Editing a nanobody against a Novosphingobium helix-turn-helix transcriptional regulator

The target is a helix-turn-helix transcriptional regulator from Novosphingobium, possibly a single domain of it: MSLIEWRRQSMESKLIRATPALSPREHDVLMLCAKGNTDDGIAEALHISHSTVRFHMRNACTKLDAVNRRHAIYRACSLGCLGPEKH

The starting nanobody, numbered sequentially along its chain, is: QVQLAETGGGLVQPGGARTLSCAASESIIRSNDLGWYRQAPGKPRELVAEILKNGETFYGDSLKGRFTISRDNAANTVNLQMNNLAPEDTALYYCNARRTRRGIFIDYWGQGTQVTVSS

Predicted starting complex, target first:
Amino acid sequence: MSLIEWRRQSMESKLIRATPALSPREHDVLMLCAKGNTDDGIAEALHISHSTVRFHMRNACTKLDAVNRRHAIYRACSLGCLGPEKH
Amino acid sequence: QVQLAETGGGLVQPGGARTLSCAASESIIRSNDLGWYRQAPGKPRELVAEILKNGETFYGDSLKGRFTISRDNAANTVNLQMNNLAPEDTALYYCNARRTRRGIFIDYWGQGTQVTVSS
């Protein structure tokens, strides 16, 4: 798509889209982080490596249009994909 | 109908500063998280800065503290102060207003304003 075509498309200003679903691991990593666990604590709780924790956190941030884990936690809560009543 | 209108783009010398402004209706400014995104040629669009309804701010990691987002409820604008600009900041900058519902982003986008940093 050319830059001109992209700009034309963006002038239809309102956009409604579904967010990508968090994987079960992405959800679990983000939830444990929201509860205050360190990456080491998350890795231990989920029986995965520290680098795997970071991989899932990075993917969760990407899916949520977030720049860091704190931003991701806020956005996940706002979307209703984190929280005590979500399954 | 145009919902968000960006101004303030143009040519800037390296090391220079610029303020982008985005005008919108009172309801958009007050009821949404507001943000600035940018897209350079050949690159995906990236979040530059966001200011939440509660006033909390978030910035992209590549900005190294050079940019500041603010909401002006009296003027109905969201502004991006950019300092110490470098050629890698050259991009089309977009204003965004975002509301979320269960599993859904509801976005308003501006048309974009070009910032070009050259020597």

All structures and binding outcomes here are computational predictions, and none has been measured.

Step 1. L52V is predicted to strengthen binding. This CDR2 position rests against the target's Y74 with either side chain. The shorter valine may fit the ring more neatly, but the contacts alone do not explain the gain. The variant becomes the template, the design on which edits are made.

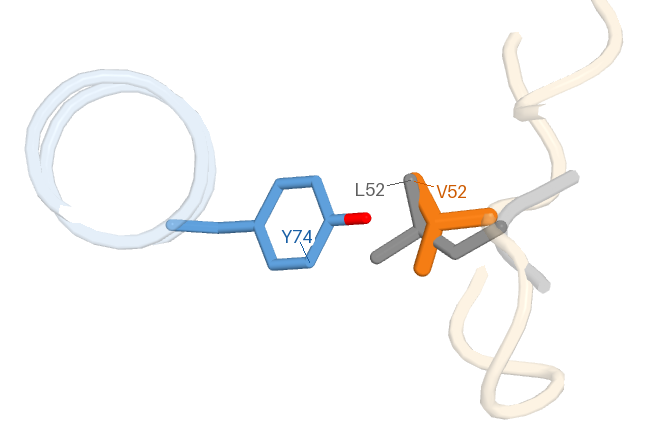
L52V beside the target's Y74, with the old side chain gray, the new one orange and target residues blue. Only one of the repeated predictions is pictured each time, with dashes for its possible hydrogen bonds; the text counts only contacts that most of the models share.

Step 2. F58Y + G103F + Y108K ranks far worse, and no reliable complex is modelled. In the template, F58 lies against the target's R70 and H71, G103 in CDR3 makes backbone hydrogen bonds with target T19 and L79, and Y108 leans on target K14. Placing lysine beside lysine could cause repulsion, but any of these edits might be responsible.

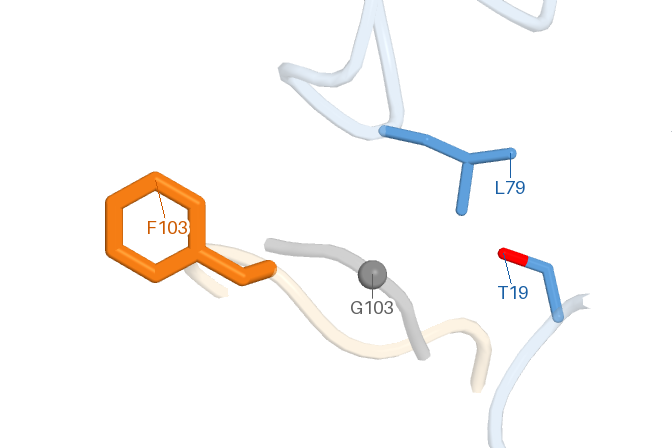
G103F near target T19 and L79, with the variant laid onto the template's pose.

Step 3. With V52L + F58L + T100V, predicted binding is much weaker and the pose is uncertain. The edits undo step 1, remove the ring beside target R70 and H71, and take away the hydroxyl of T100, a residue that hydrogen-bonds to the backbone of target S78. Their effects cannot be separated here.

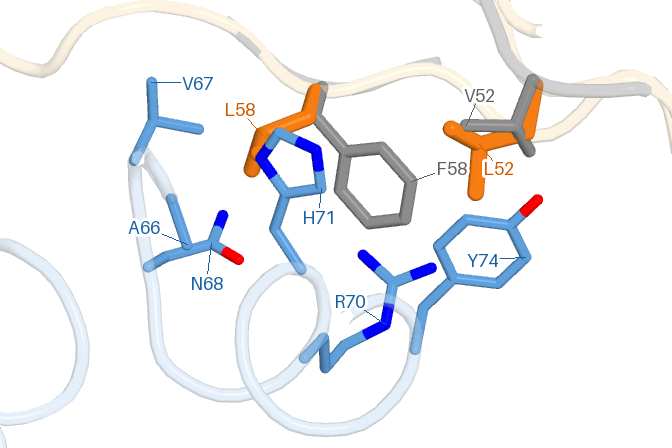
F58L and V52L near target R70, H71 and Y74, overlaid on the template's pose.

Step 4. E50M + Y59R + I104E ranks worse. E50 in CDR2 hydrogen-bonds to target H71 and forms a salt bridge with target R75, neither of which methionine can replace. The nanobody docks differently, with M50 against target F55, R59 in a backbone hydrogen bond with target S51, and E104 making no lasting contact. Losing the acidic anchor plausibly contributes to the shift.

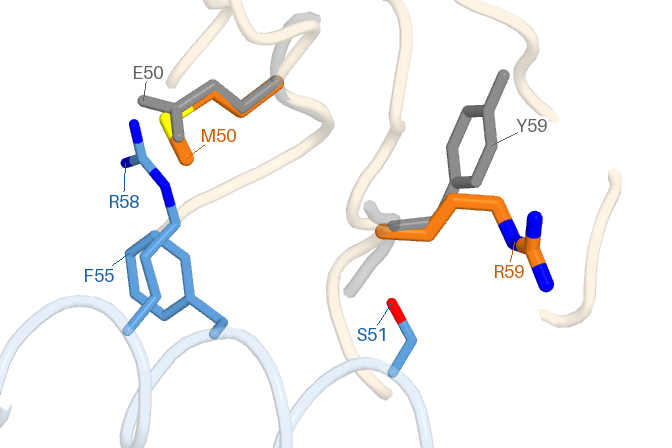
E50M and Y59R near target S51, F55 and R58, with the template laid onto the new pose.

Step 5. Computed binding goes down with D33G + K53S + I106L. D33 in CDR1 both hydrogen-bonds to and rests against target Y74, whereas glycine makes no stable contact. The binder's S53 and the backbone of its N32 now bond to that tyrosine, and L106 reaches target K14 as well as I16. These additions apparently do not compensate.

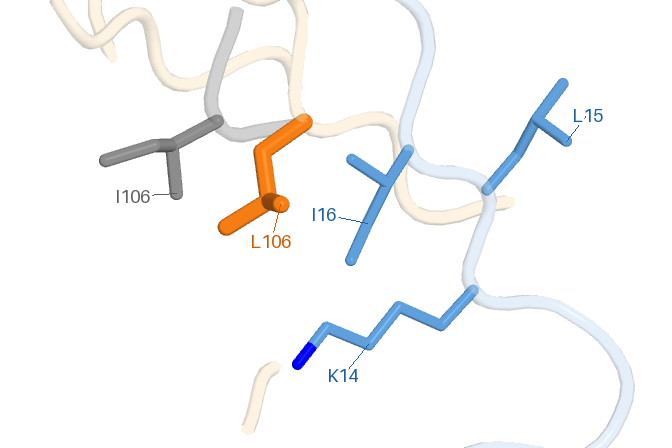
I106L beside target K14, L15 and I16.

Step 6. T100S + R101P + D107E is predicted to weaken binding. S100 stays against target S78 and L79 but loses the hydrogen bond to the S78 backbone. E107 keeps the backbone bond with target L15 and the salt bridge with target R17. Proline may reshape CDR3, since the binder's F105 leaves target R75 while its I104 settles against target R17.

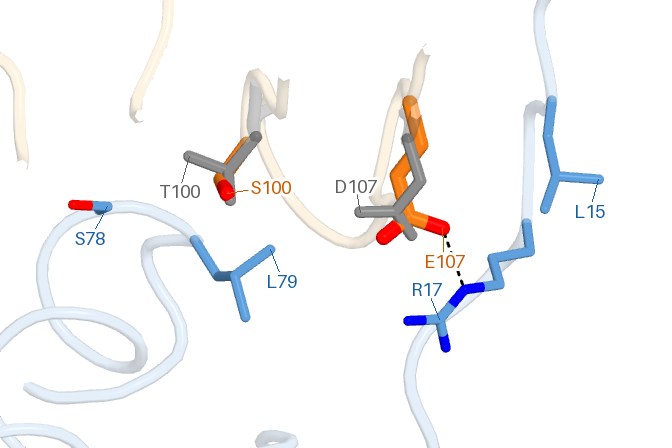
D107E and T100S with target L15, R17, S78 and L79.

Step 7. V52L + F58A + T100A ranks worse. The nanobody adopts another pose in which none of the edited positions holds a steady contact. Alanine offers neither the broad face of F58 nor the hydroxyl of T100, so the original site has probably lost too much support.

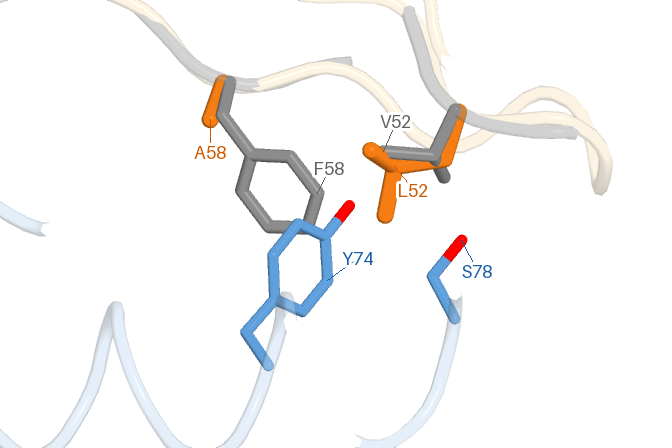
F58A and V52L with target Y74 and S78, the template being laid onto the new pose.

Step 8. Predicted binding is weaker for Y59M + T100I + R101A. Positions 59 and 101 only graze the target before and after. I100 adds contact with target R75 but gives up the hydrogen bond to target S78, suggesting that extra nonpolar bulk is a poor exchange for threonine's hydroxyl, though the other edits may share the cost.

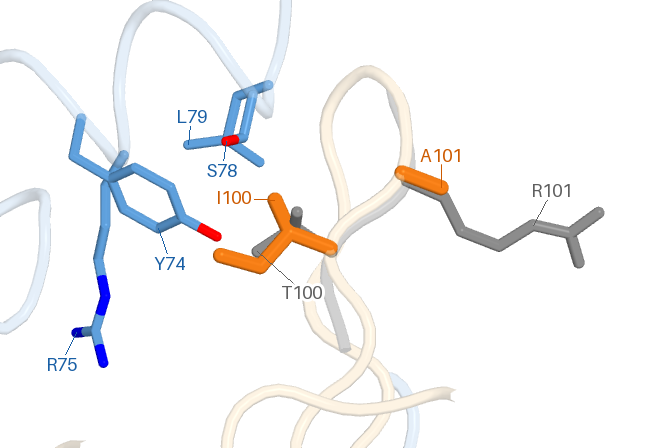
T100I and R101A near target Y74, R75, S78 and L79.

Step 9. T100I + R102L + D107L lowers computed binding. L107 keeps the backbone bond with target L15 and rests against that residue, but cannot form a salt bridge with target R17. I100 again lacks the bond to target S78, L102 loses a faint contact with target L79, and the binder's F105 leaves target R75. The lost polar pairings are a likely cause.

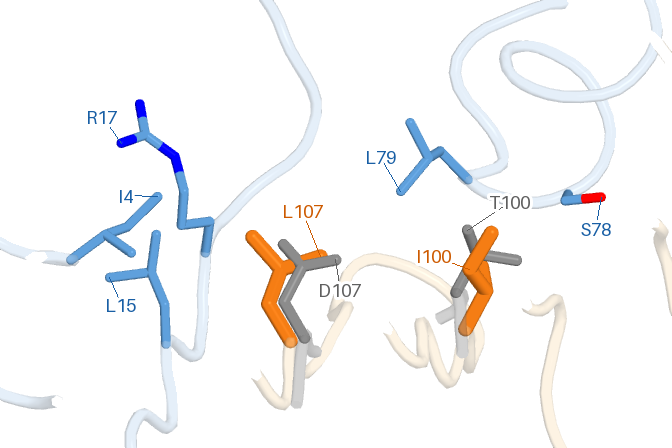
D107L and T100I with target L15, R17, S78 and L79.

Step 10. F58Y + Y59W + F105H ranks far worse and yields no trustworthy pose. The template's F105 sits among target R17, T19, R75 and L79, where a smaller, more polar histidine would probably fill the space less well. F58Y also appeared in step 2, so it is another suspect.

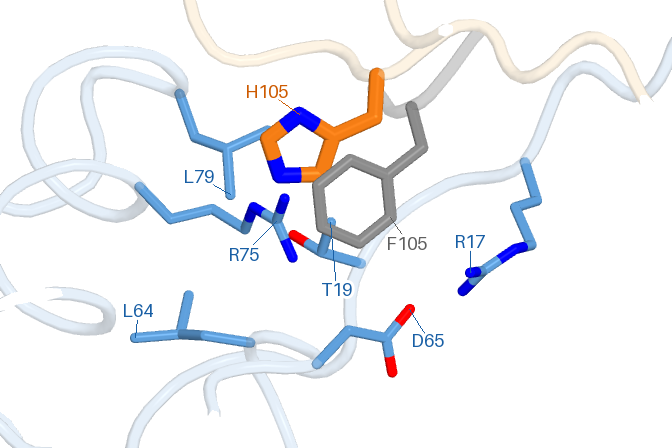
F105H among target R17, T19, L64, R75 and L79, overlaid on the template's pose.

Step 11. F58L is predicted to weaken binding greatly, leaving no dependable pose. This single edit shows that hydrophobicity is not enough at this CDR2 position. A flat ring presumably lies against target R70 and H71 in a way that branched leucine cannot. The same edit could account for step 3.

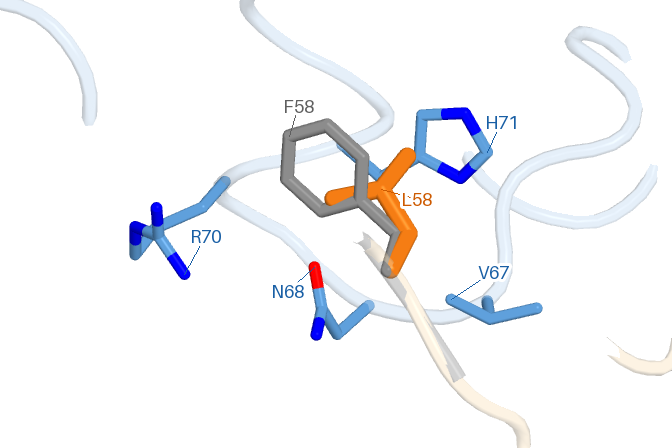
F58L near target V67, N68, R70 and H71, overlaid on the template's pose.

Step 12. I104A leaves predicted binding about the same. Either side chain only brushes target I16, R17, A18 and L79, so bulk here seems to matter little. The neighbouring G103 loses its backbone bonds to target T19 and L79 without evident cost. The template is unchanged.

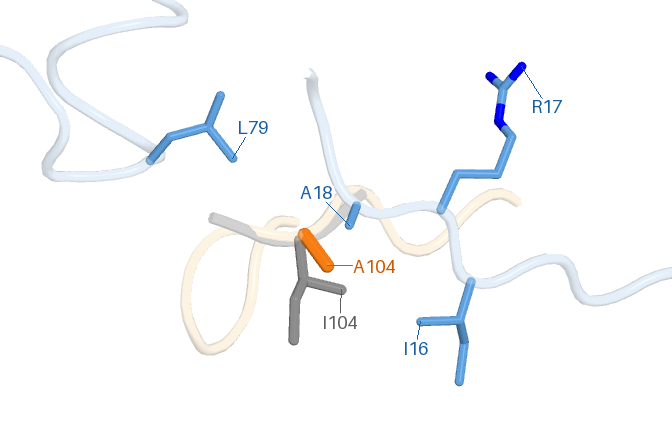
I104A beside target I16, R17, A18 and L79.

Step 13. R101V ranks worse. Arginine makes only glancing contact with target S78 and L79, and valine has no consistent contact. So small a change hardly explains the result; a β-branched residue may disturb the shape of CDR3.

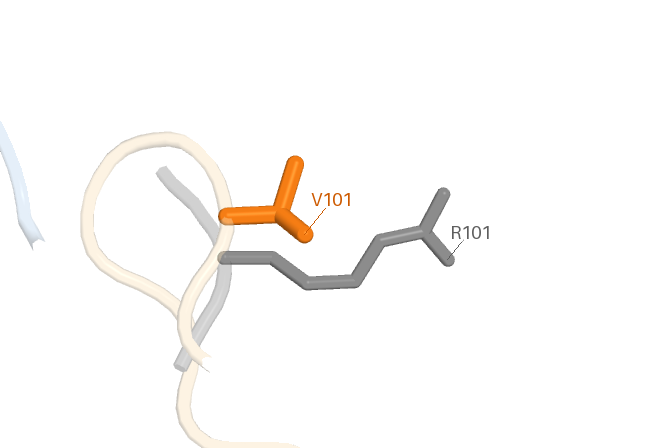
R101V, with no target residue close enough to be drawn.

Step 14. Computed binding falls sharply with D33Q + R98I + R101N. Q33 still touches target Y74 but hydrogen-bonds to target S78 instead, and N101 is out of steady contact. I98 relieves the like-charge crowding of R98 with target R17 and R75, yet sacrifices its salt bridge with target D65. That loss may contribute, and a new hydrogen bond from the binder's Y37 to target R75 does not rescue the design.

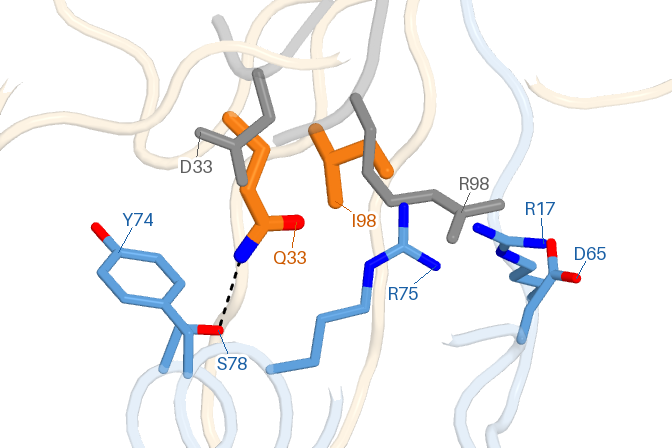
R98I and D33Q with target R17, D65, Y74, R75 and S78.

Step 15. R98K + R102K + G103Y strengthens predicted binding. Both lysines behave like the arginines they replace, with K98 keeping the salt bridge to target D65. Y103 retains the backbone bonds to target T19 and L79, lies against target G80 and C81, and hydrogen-bonds to the G80 backbone. Elsewhere, the binder's D33 gains a salt bridge with target R75 and its F105 reaches target L64. The tyrosine is a plausible source of the gain, though it is not tested alone. This variant is the new template.

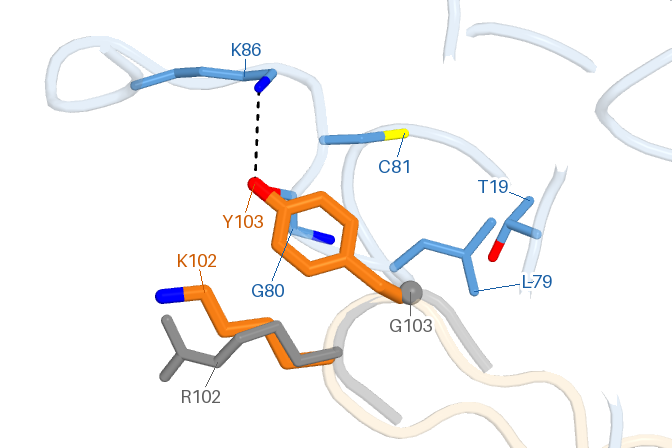
G103Y and R102K near target T19, L79, G80 and C81.

Step 16. V52E ranks far worse, with no convincing complex. Valine provides a compact nonpolar surface against target Y74. Glutamate probably pays for burying a charge there, and may also be repelled by the binder's own acidic residues at this face.

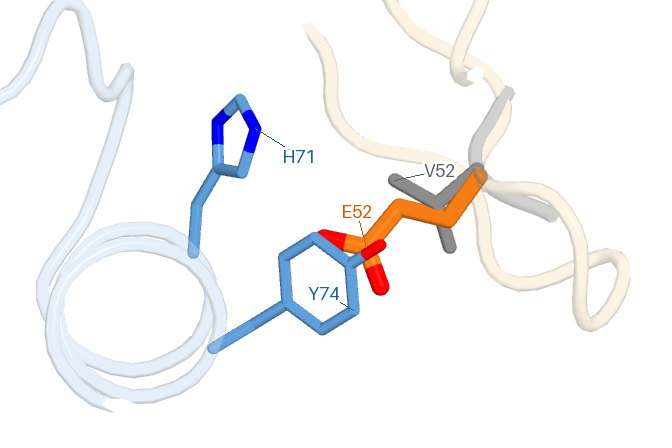
V52E near target H71 and Y74, overlaid on the template's pose.

Step 17. Predicted binding is much weaker for D33E + F58Y + Y59K, and the pose is unresolved. E33 keeps the charge, but its extra length may spoil the pairing with target Y74 and R75. Position 59 was only marginally in contact with target V67. Every variant carrying F58Y has ranked far worse, hinting that the added hydroxyl fits poorly, although that edit never appears alone.

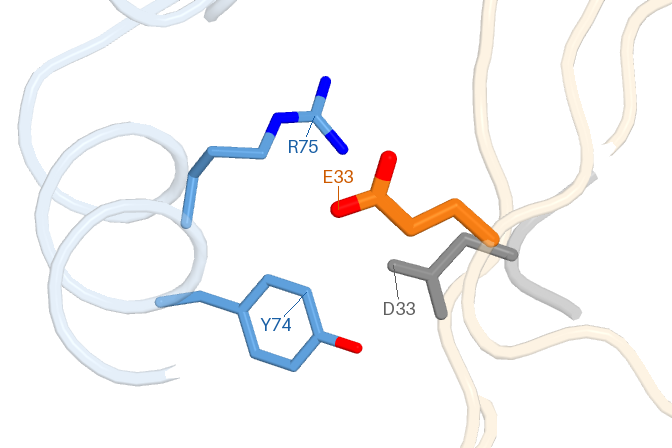
D33E beside target Y74 and R75, overlaid on the template's pose.

Step 18. F58L + T100V + I106V sends computed binding far down, again without a reliable pose. V100 cannot supply a side-chain hydrogen bond to target S78, and V106 offers less surface to target I16. Since F58L sufficed for such a drop in step 11, little can be inferred about either.

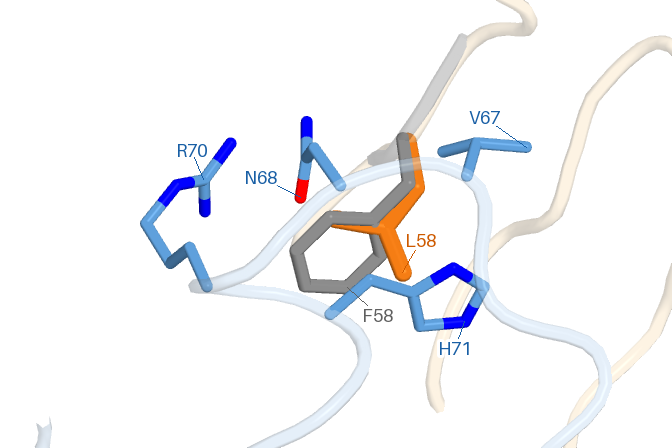
F58L beside target V67, N68, R70 and H71, with the variant laid onto the template's pose.

Step 19. R101Y + I104E + F105W is predicted to strengthen binding. Y101 and E104 stay at the margin. W105 keeps the backbone bond to target R17 and the contacts with target R17, L64, R75 and L79, and it trades target T19 for P20 and D65. The binder's Y37 now hydrogen-bonds to target D65, K102 gains a backbone bond with target S78, and K98 no longer crowds target R17. However, D33 loses its salt bridge and T100 its bond to the target's S78 backbone. The larger indole may fill the site better, but the edits share the credit, and all are kept.

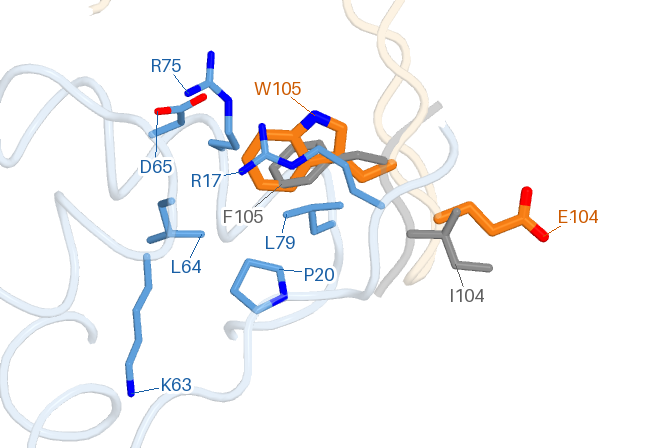
F105W and I104E among target R17, P20, L64, D65, R75 and L79.

The design from step 19 is the best overall. It carries L52V + R98K + R101Y + R102K + G103Y + I104E + F105W, ranks far better than the start, and has a confidently predicted interface.

Its sequence is: QVQLAETGGGLVQPGGARTLSCAASESIIRSNDLGWYRQAPGKPRELVAEIVKNGETFYGDSLKGRFTISRDNAANTVNLQMNNLAPEDTALYYCNAKRTYKYEWIDYWGQGTQVTVSS

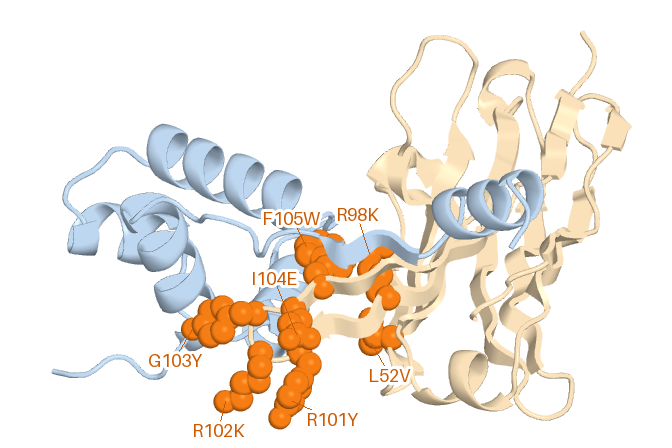
The final complex, with the target pale blue, the binder pale orange and side chains that differ from the start as orange spheres.

Against the target's R70–R75 helical face, the predictions favor a binder with phenylalanine at 58, a small nonpolar residue at 52, and acidic side chains at 33, 50 and 56 to meet target Y74, H71, R75 and R70. The evidence for positions 52 and 58 is the most direct, because it includes single edits.

In CDR3, they favor threonine at 100 beside target S78, tyrosine at 103 reaching target G80, and a large aromatic at 105 between target R17, L64 and L79. Binder positions 105, 107 and 109 pair through their backbones with target R17, L15 and S13, and aspartate at 107 adds a salt bridge to that arginine. Position 98 appears to suit a basic residue, while 104 is tolerant.

The changes to avoid, by these predictions, are replacing F58, putting glutamate at 52 or valine at 101 and, less certainly, trading the polar side chains at 33, 50, 98, 100 or 107 for nonpolar ones.